User: The target is the acetolactate synthase small subunit from Agathobaculum, possibly just one domain: MVLEQIMKQLAKLEEVMHVVHLEEDSSCCSELVFVKLHTPDGGVRSDIRQLCDLYGARVVDTQESEIIIELSEVPSRIDAFLDVISNFKILEMSRSGVTAIEK

The starting nanobody, numbered sequentially along its chain, is: EVQLVESGGGLVQPGGSLRLSCTASGMLSSILDMGWYRQAPGNQRELAATITRGGYTFYADSVKGRFTISRDKNTVYLQMNSLKPEDTAVYYCHLSRLIGGTRIPNYWGQGTQVTVSS

Here is the predicted structure of the unmutated complex.
């Protein structure tokens, strides 16, 4: 049930991200985010891993009831990811800010 | 600004029940988790129950099986059954928000007293 709802949100976000990628940009930019999430059971952990696979995010640490994930992407894709991941219990979050270089 | 309006506290005998409610004023889309913390005199504020935007629920071990958290949009409810004297505390409505990609971890209500006494 929760996963199905998340998949609907992902479909909407993919459309928005496609539009953002079509914009011309005179710079290459990237941003890194870490998100720590509460994982009280294997079902929640599995849902998060599937979402990470869809977005290209990495699981960087696993504890008994917590998981830390990392995504490096353009800021608009980071924001889209955070909107979907916010359906879970976010314990902590750290964003690097944008790093850019002219083309 | 977000304001939290709590209700439902009071005095109850051991084994009794109470239902707390809390309504958040403000932008629904920015609210993440909502829930309840409690603070007994001389103790630190501790989590009782939370519910996420996605409907995941989390309970302190001391209340599992007796308390049930639920949420309807920007209103959170805590059904407290089989109350014990140890549940006596001020219960604070709590939420967190995500605004512009930044997590804001703590918004607190004024608190409502729950007293379980013979």
């Amino acid at each position: 049930m929760v996963l199905e709802q998340i998949m609907k949100q992902l479909a909407k976000l993919e459309e928005v991200m496609h539009v953002v990628h079509l914009e011309e940009d005179s710079s290459c930019c990237s941003e890194l985010v870490f998100v720590k999430l509460h994982t009280p059971d294997g079902g929640v952990r599995s849902d998060i891993r599937q979402l990470c696979d869809l977005y290209g995010a990495r699981v960087v640490d696993t504890q008994e009831s917590e998981i830390i994930i990392e995504l490096s992407e353009v800021p608009s894709r980071i924001d889209a990811f955070l909107d979907v991941i916010s359906n879970f219990k976010i314990l902590e979050m750290s964003r690097s800010g944008v790093t850019a270089i002219e083309k | 600004e977000v304001q939290l309006v709590e209700s439902g506290g009071g005095l109850v005998q051991p084994g009794g029940s109470l239902r707390l409610s809390c309504t958040a004023s403000g932008m629904l889309s920015s609210i993440l988790d909502m829930g309840w913390y409690r603070q007994a005199p001389g103790n630190q504020r501790e989590l009782a129950a939370t519910i996420t935007r996605g409907g995941y629920t989390f309970y302190a071990d001391s209340v599992k099986g007796r308390f049930t958290i639920s949420r309807d949009k920007n209103t959170v409810y805590l059904q407290m059954n089989s109350l014990k004297p140890e549940d006596t505390a001020v219960y604070y409505c709590h939420l967190s928000r995500l605004i512009g990609g930044t997590r804001i971890p703590n918004y607190w209500g004024q608190g409502t007293q729950v007293t379980v006494s013979s």

Where does it sit?

Advisor: Its CDR2 meets the target's helical D83, S86 and N87 and reaches H38, P40 and V44. CDR1 pairs with target K89, while CDR3 lies along target I90 to R95. Every structure and binding outcome here is a computational judgment, with nothing measured.

User: The first candidate has G54D, F58Y and G101E. The glycine backbones hydrogen-bond to target N87 and R95, and F58 rests on target H38, P40 and K89. Is it predicted to be stickier?

Advisor: No, less sticky, with no reliable pose. Either glycine site may lack room for an acidic side chain.

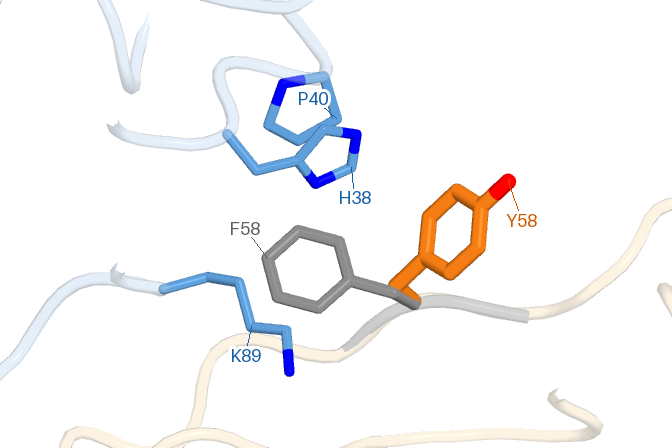
F58Y overlaid on the earlier pose near H38, P40 and K89, with the old side chain gray, the new orange and the target blue. The close-ups each come from a single predicted structure, whose polar contacts are dashed; the discussion ignores those that don't recur across predictions.

User: In CDR3, R97 has no steady partner and T102 grazes target M93. Would predicted binding be better or worse after R97E and T102R?

Advisor: Better, making this the incumbent. R102 forms a salt bridge with target E31 and lies against target R95 despite their like charges. E97 finds no steady partner, so R102's reach probably matters more.

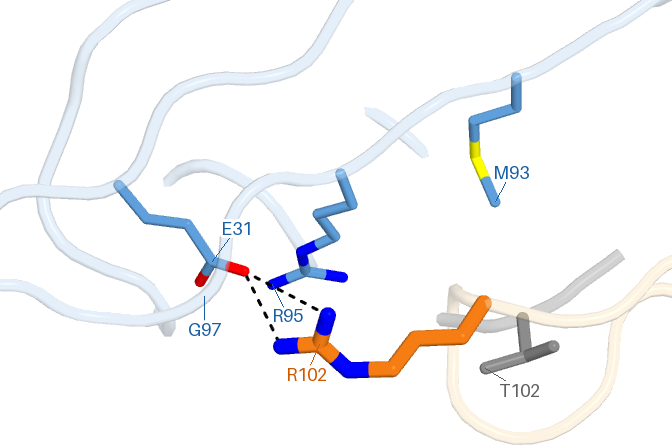
T102R near target E31, M93 and R95.

User: Y56 packs against target V2, V44 and F88 and hydrogen-bonds to D47, while I104 touches target I90. Do Y56G and I104V undermine the incumbent's modelled grip?

Advisor: Yes, severely, leaving no dependable pose. Removing the ring plausibly empties a hydrophobic patch.

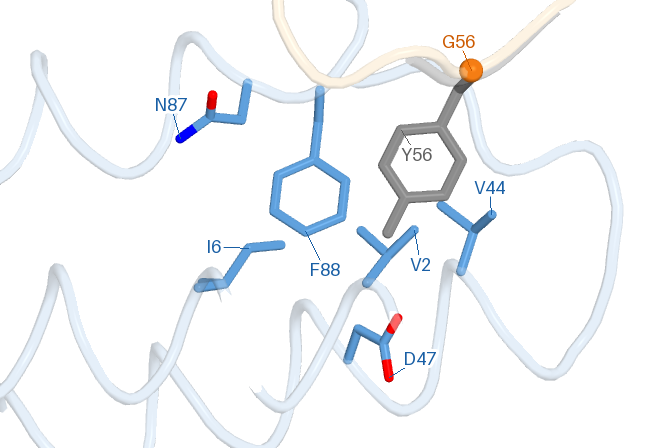
Y56G overlaid on the earlier pose near target V44, D47 and F88.

User: Should G54R and R102H make it stickier? They alter the contacts with target N87 and E31.

Advisor: No, it is predicted to be less sticky. R54 gains a salt bridge to target D83 but loses the backbone bond to N87. H102 still touches target R95 but seems too short for E31.

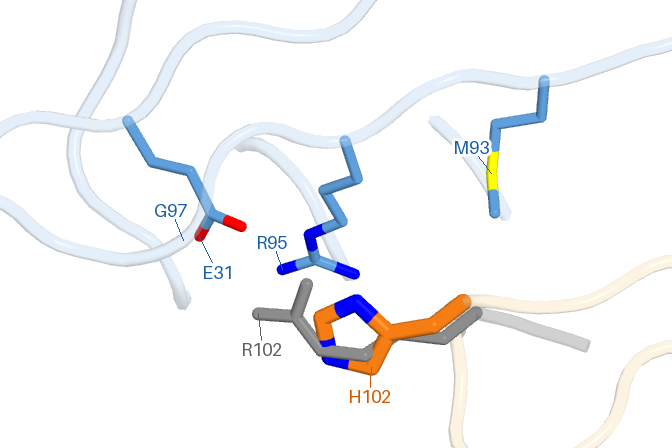
R102H near target E31 and R95.

User: R53 bonds to target D83 and S86, and Y56 covers target V44 and F88. Better or worse after R53H and Y56N?

Advisor: Much worse, by prediction, with no settled pose. Histidine is shorter and mostly neutral, and asparagine offers little hydrophobic surface, so both contacts may suffer.

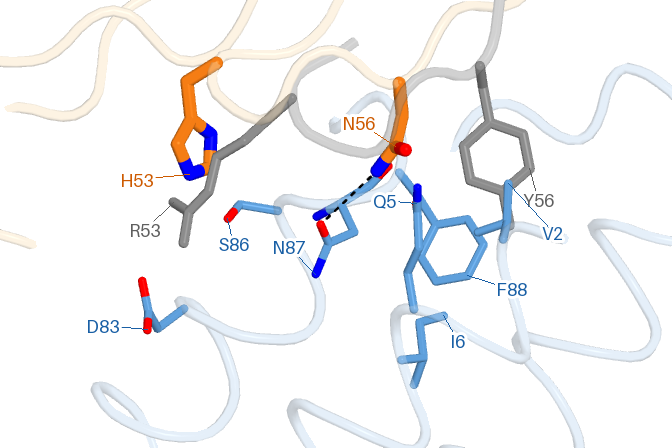
Y56N and R53H near target D83, S86 and F88.

User: Do Y56G, F58Y and I104V together undermine the modelled fit? The old residues touch target V44, H38 and I90, respectively.

Advisor: Yes, they do. G56 only brushes target N87, Y58 keeps H38 and P40, and V104 meets M93. The predicted loss is smaller than with Y56G and I104V alone, suggesting that F58Y helps here.

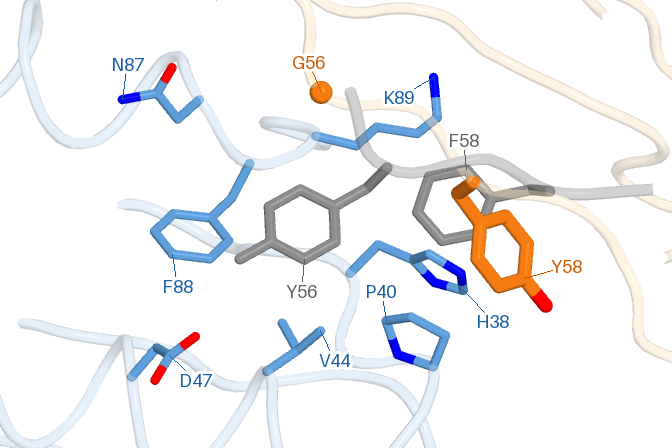
F58Y and Y56G near target H38, P40 and V44.

User: T52 hydrogen-bonds to target N87's backbone, beside R53's bridge to D83. Are T52L and R53Y expected to add stickiness?

Advisor: No, the candidate is far less sticky and has no convincing pose. It gives up a small hydroxyl and a positive charge, both apparently suited to this polar helix end.

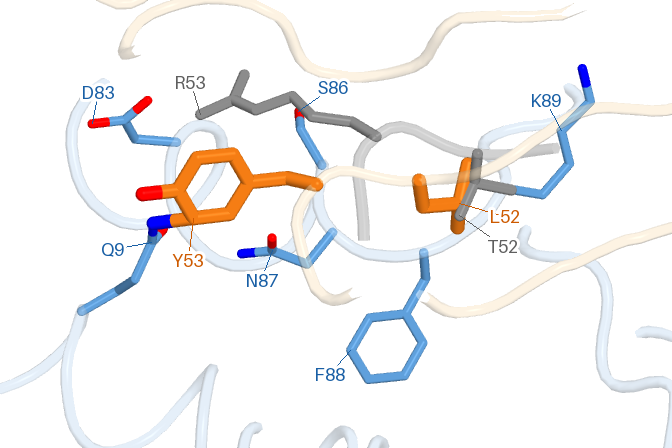
R53Y and T52L near target D83, S86 and N87.

User: What about R53H, G54Q and R102N, at the contacts with target D83, N87 and E31?

Advisor: Predicted binding is much worse, and the pose is uncertain. Losing both arginines' salt bridges could explain it.

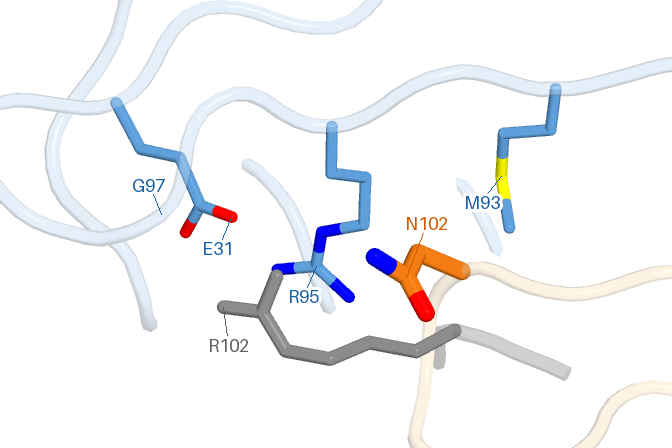
R102N near target E31 and R95.

User: Do G54L, F58L and I104P undermine the incumbent, where the old residues meet target N87, H38 and I90?

Advisor: Yes, heavily in the model, which finds no firm pose. Leucine may crowd the CDR2 turn or cover less than a ring, and proline may distort CDR3.

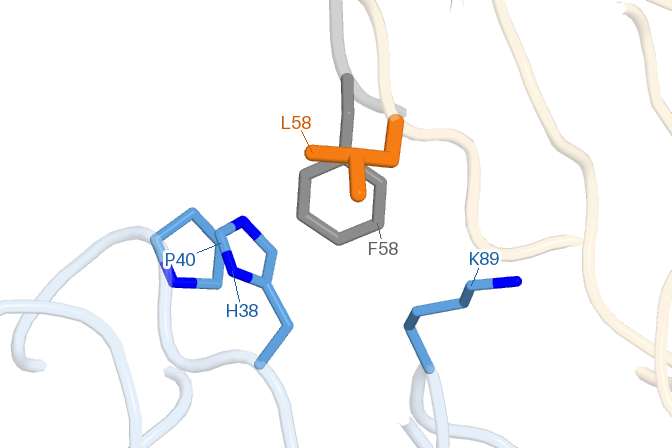
F58L near target H38, P40 and K89.

User: R53 and G54 hold target D83 and N87, while L98 skims M93. Do R53M, G54S and L98F make it stickier?

Advisor: No, far less sticky by prediction, without a trustworthy pose. Methionine has length but no charge to offer target D83, one possible cause.

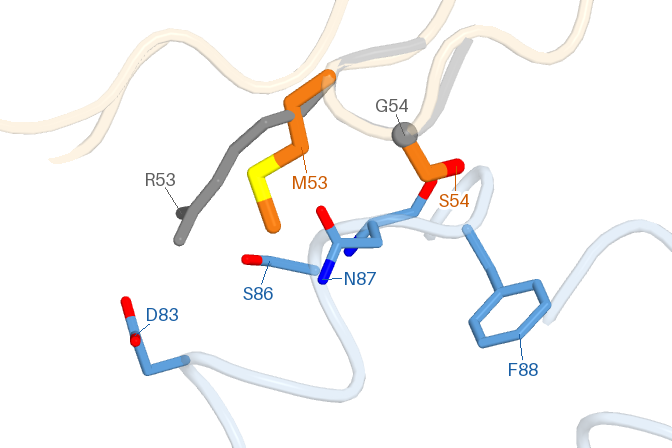
R53M and G54S overlaid on the earlier pose near target D83 and N87.

User: CDR1's D33 forms a salt bridge with target K89, and Y56 packs against F88. Better or worse after D33S and Y56N?

Advisor: Much worse, the predictions say, with no clear placement. Small neutral replacements probably supply neither the charge pairing nor the packing.

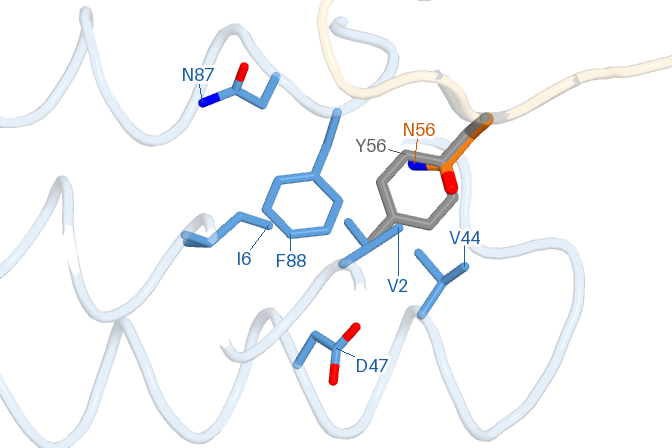
Y56N overlaid on the earlier pose near target V44, D47 and F88.

User: Do D33L and G101S undermine the hold on target K89 and R95?

Advisor: Yes, predicted binding drops sharply and no pose is reliable. Leucine cannot pair with lysine's charge, and serine may restrict a backbone that needs glycine's flexibility.

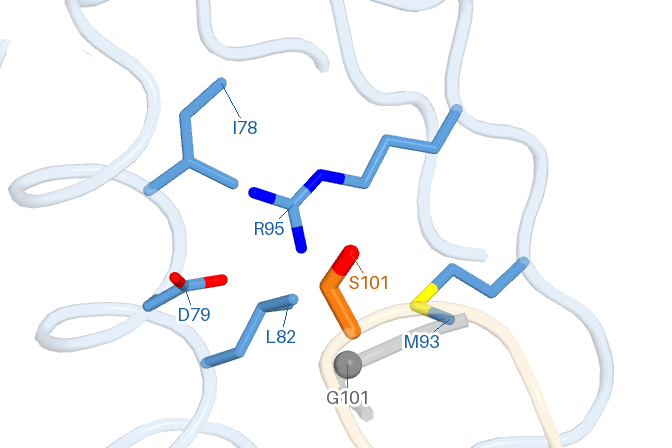
G101S overlaid on the earlier pose near target L82, M93 and R95.

User: D33H and R53L replace the partners of target K89 and D83. Any stickier?

Advisor: No, the model makes it far less sticky and cannot place it confidently. These complementary charges likely help orient the nanobody.

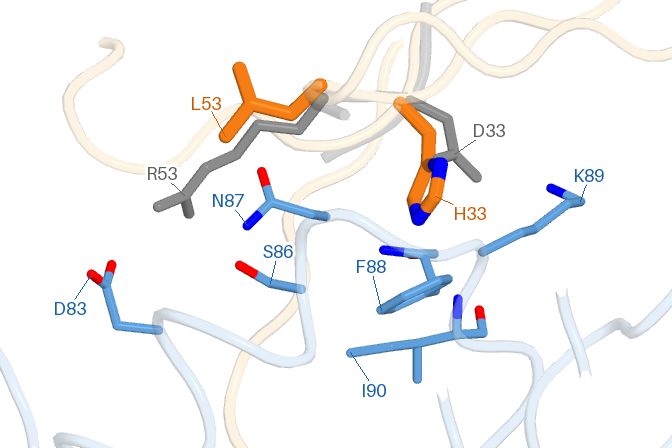
R53L and D33H overlaid on the earlier pose near target D83 and K89.

User: T50 grazes target K89, and R102 bridges to E31. Better or worse after T50A and R102F?

Advisor: Much worse, as computed, with the pose unresolved. Phenylalanine offers target E31 no hydrogen bond, though losing T50 may also matter.

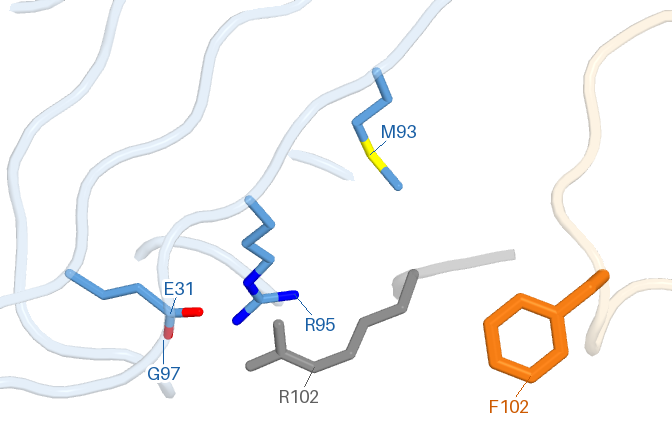
R102F near target E31 and R95.

User: Do D33W, R102Q and R103M undermine things? D33 and R102 pair with target K89 and E31, while R103 brushes M93.

Advisor: Yes, the predicted loss is large, with no credible pose. Broken salt bridges and tryptophan's bulk are both plausible causes.

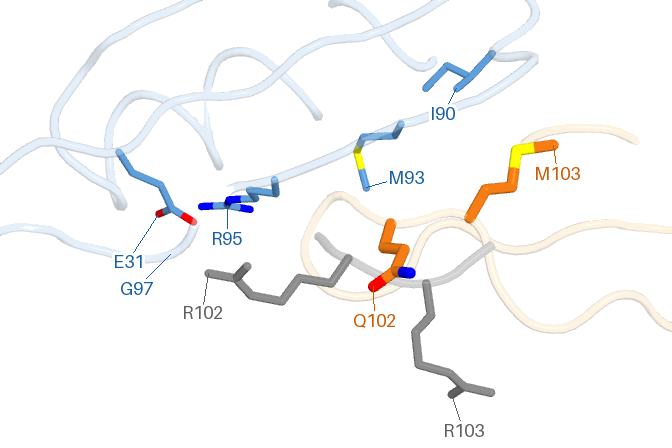
R102Q and R103M near target E31, M93 and R95.

User: R53 bonds to target D83 and S86, and CDR3's N106 has no steady contact. Do R53K and N106H make it stickier?

Advisor: Yes, stickier by prediction, so this becomes the incumbent. K53 keeps the same bonds, presumably because it stays long and positive. H106 has no steady partner, so the contacts don't explain the gain.

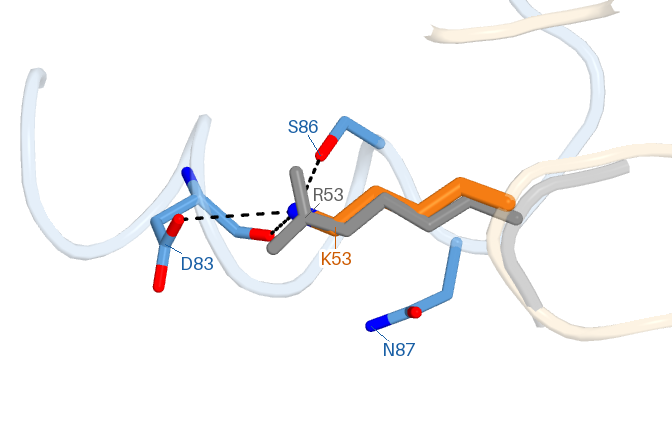
R53K near target D83, S86 and N87.

User: L32 rests on target S86, and G54 bonds to N87's backbone. Better or worse after L32I and G54A?

Advisor: Worse, in the model. I32 shifts to target K89 and I90, A54 touches N87 without the backbone bond, and Y56 leaves target V44. Small shape changes may displace CDR2.

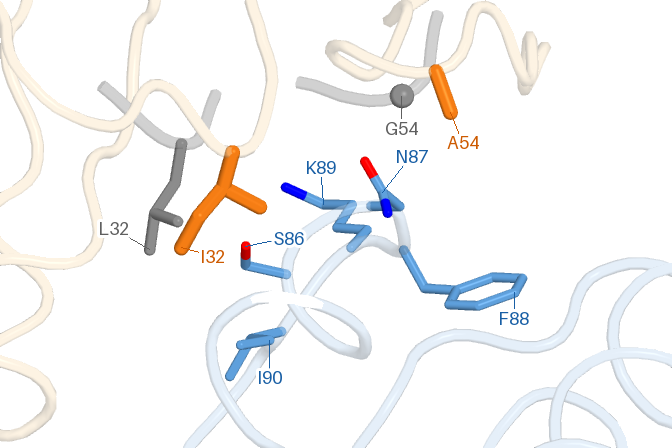
L32I and G54A near target S86, N87, K89 and I90.

User: F58 touches target H38, P40 and K89, R102 pairs with E31, and I104 packs against I90 and M93. Do F58Y, R102Y and I104V undermine the incumbent?

Advisor: No, they are predicted to build on it, and all are kept. Y58 retains target H38 and P40, and V104 retains I90 and M93. Y102 hydrogen-bonds to target E31 and packs against R95 and G97, plausibly keeping a polar link without the charge repulsion. G54's backbone bond is lost, and no substitution can take sole credit.

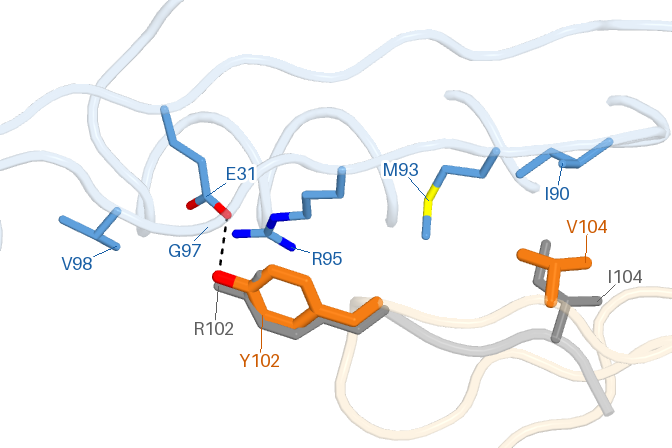
R102Y and I104V near target E31, I90, M93 and R95.

User: Which design comes out best overall?

Advisor: That last candidate, carrying R53K, F58Y, R97E, T102Y, I104V and N106H: EVQLVESGGGLVQPGGSLRLSCTASGMLSSILDMGWYRQAPGNQRELAATITKGGYTYYADSVKGRFTISRDKNTVYLQMNSLKPEDTAVYYCHLSELIGGYRVPHYWGQGTQVTVSS

It is predicted to bind far better than the start, with moderate confidence in the interface.

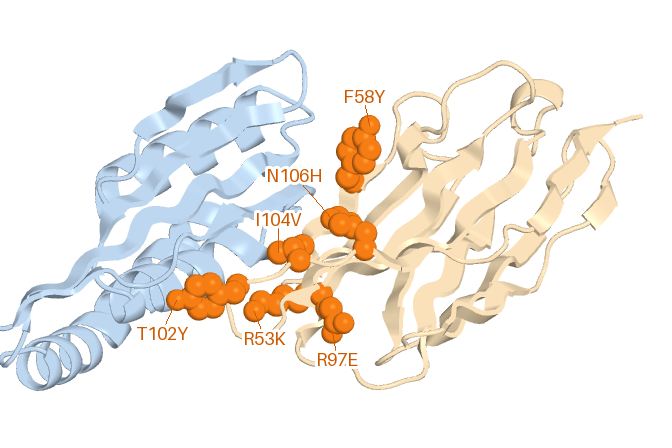
The final complex, with the target pale blue, the binder pale orange and changed side chains as orange spheres.

User: What does this target want from a binder?

Advisor: The predictions favor complementary charges: binder D33 facing target K89, and lysine or arginine at 53 facing D83 and S86. They favor small binder residues, T52 and G54, beside target N87, and G101 against R95. Binder tyrosines at 56 and 58 cover target V44, H38 and P40, while a branched hydrophobic residue at 104 meets I90 and M93. Position 102 seems to need a long hydrogen-bond donor for target E31, such as tyrosine or arginine.

They disfavor neutralizing 33 or 53, removing the ring at 56, and adding side chains at 54 or 101. Because the substitutions come in groups, each of these preferences is an inference.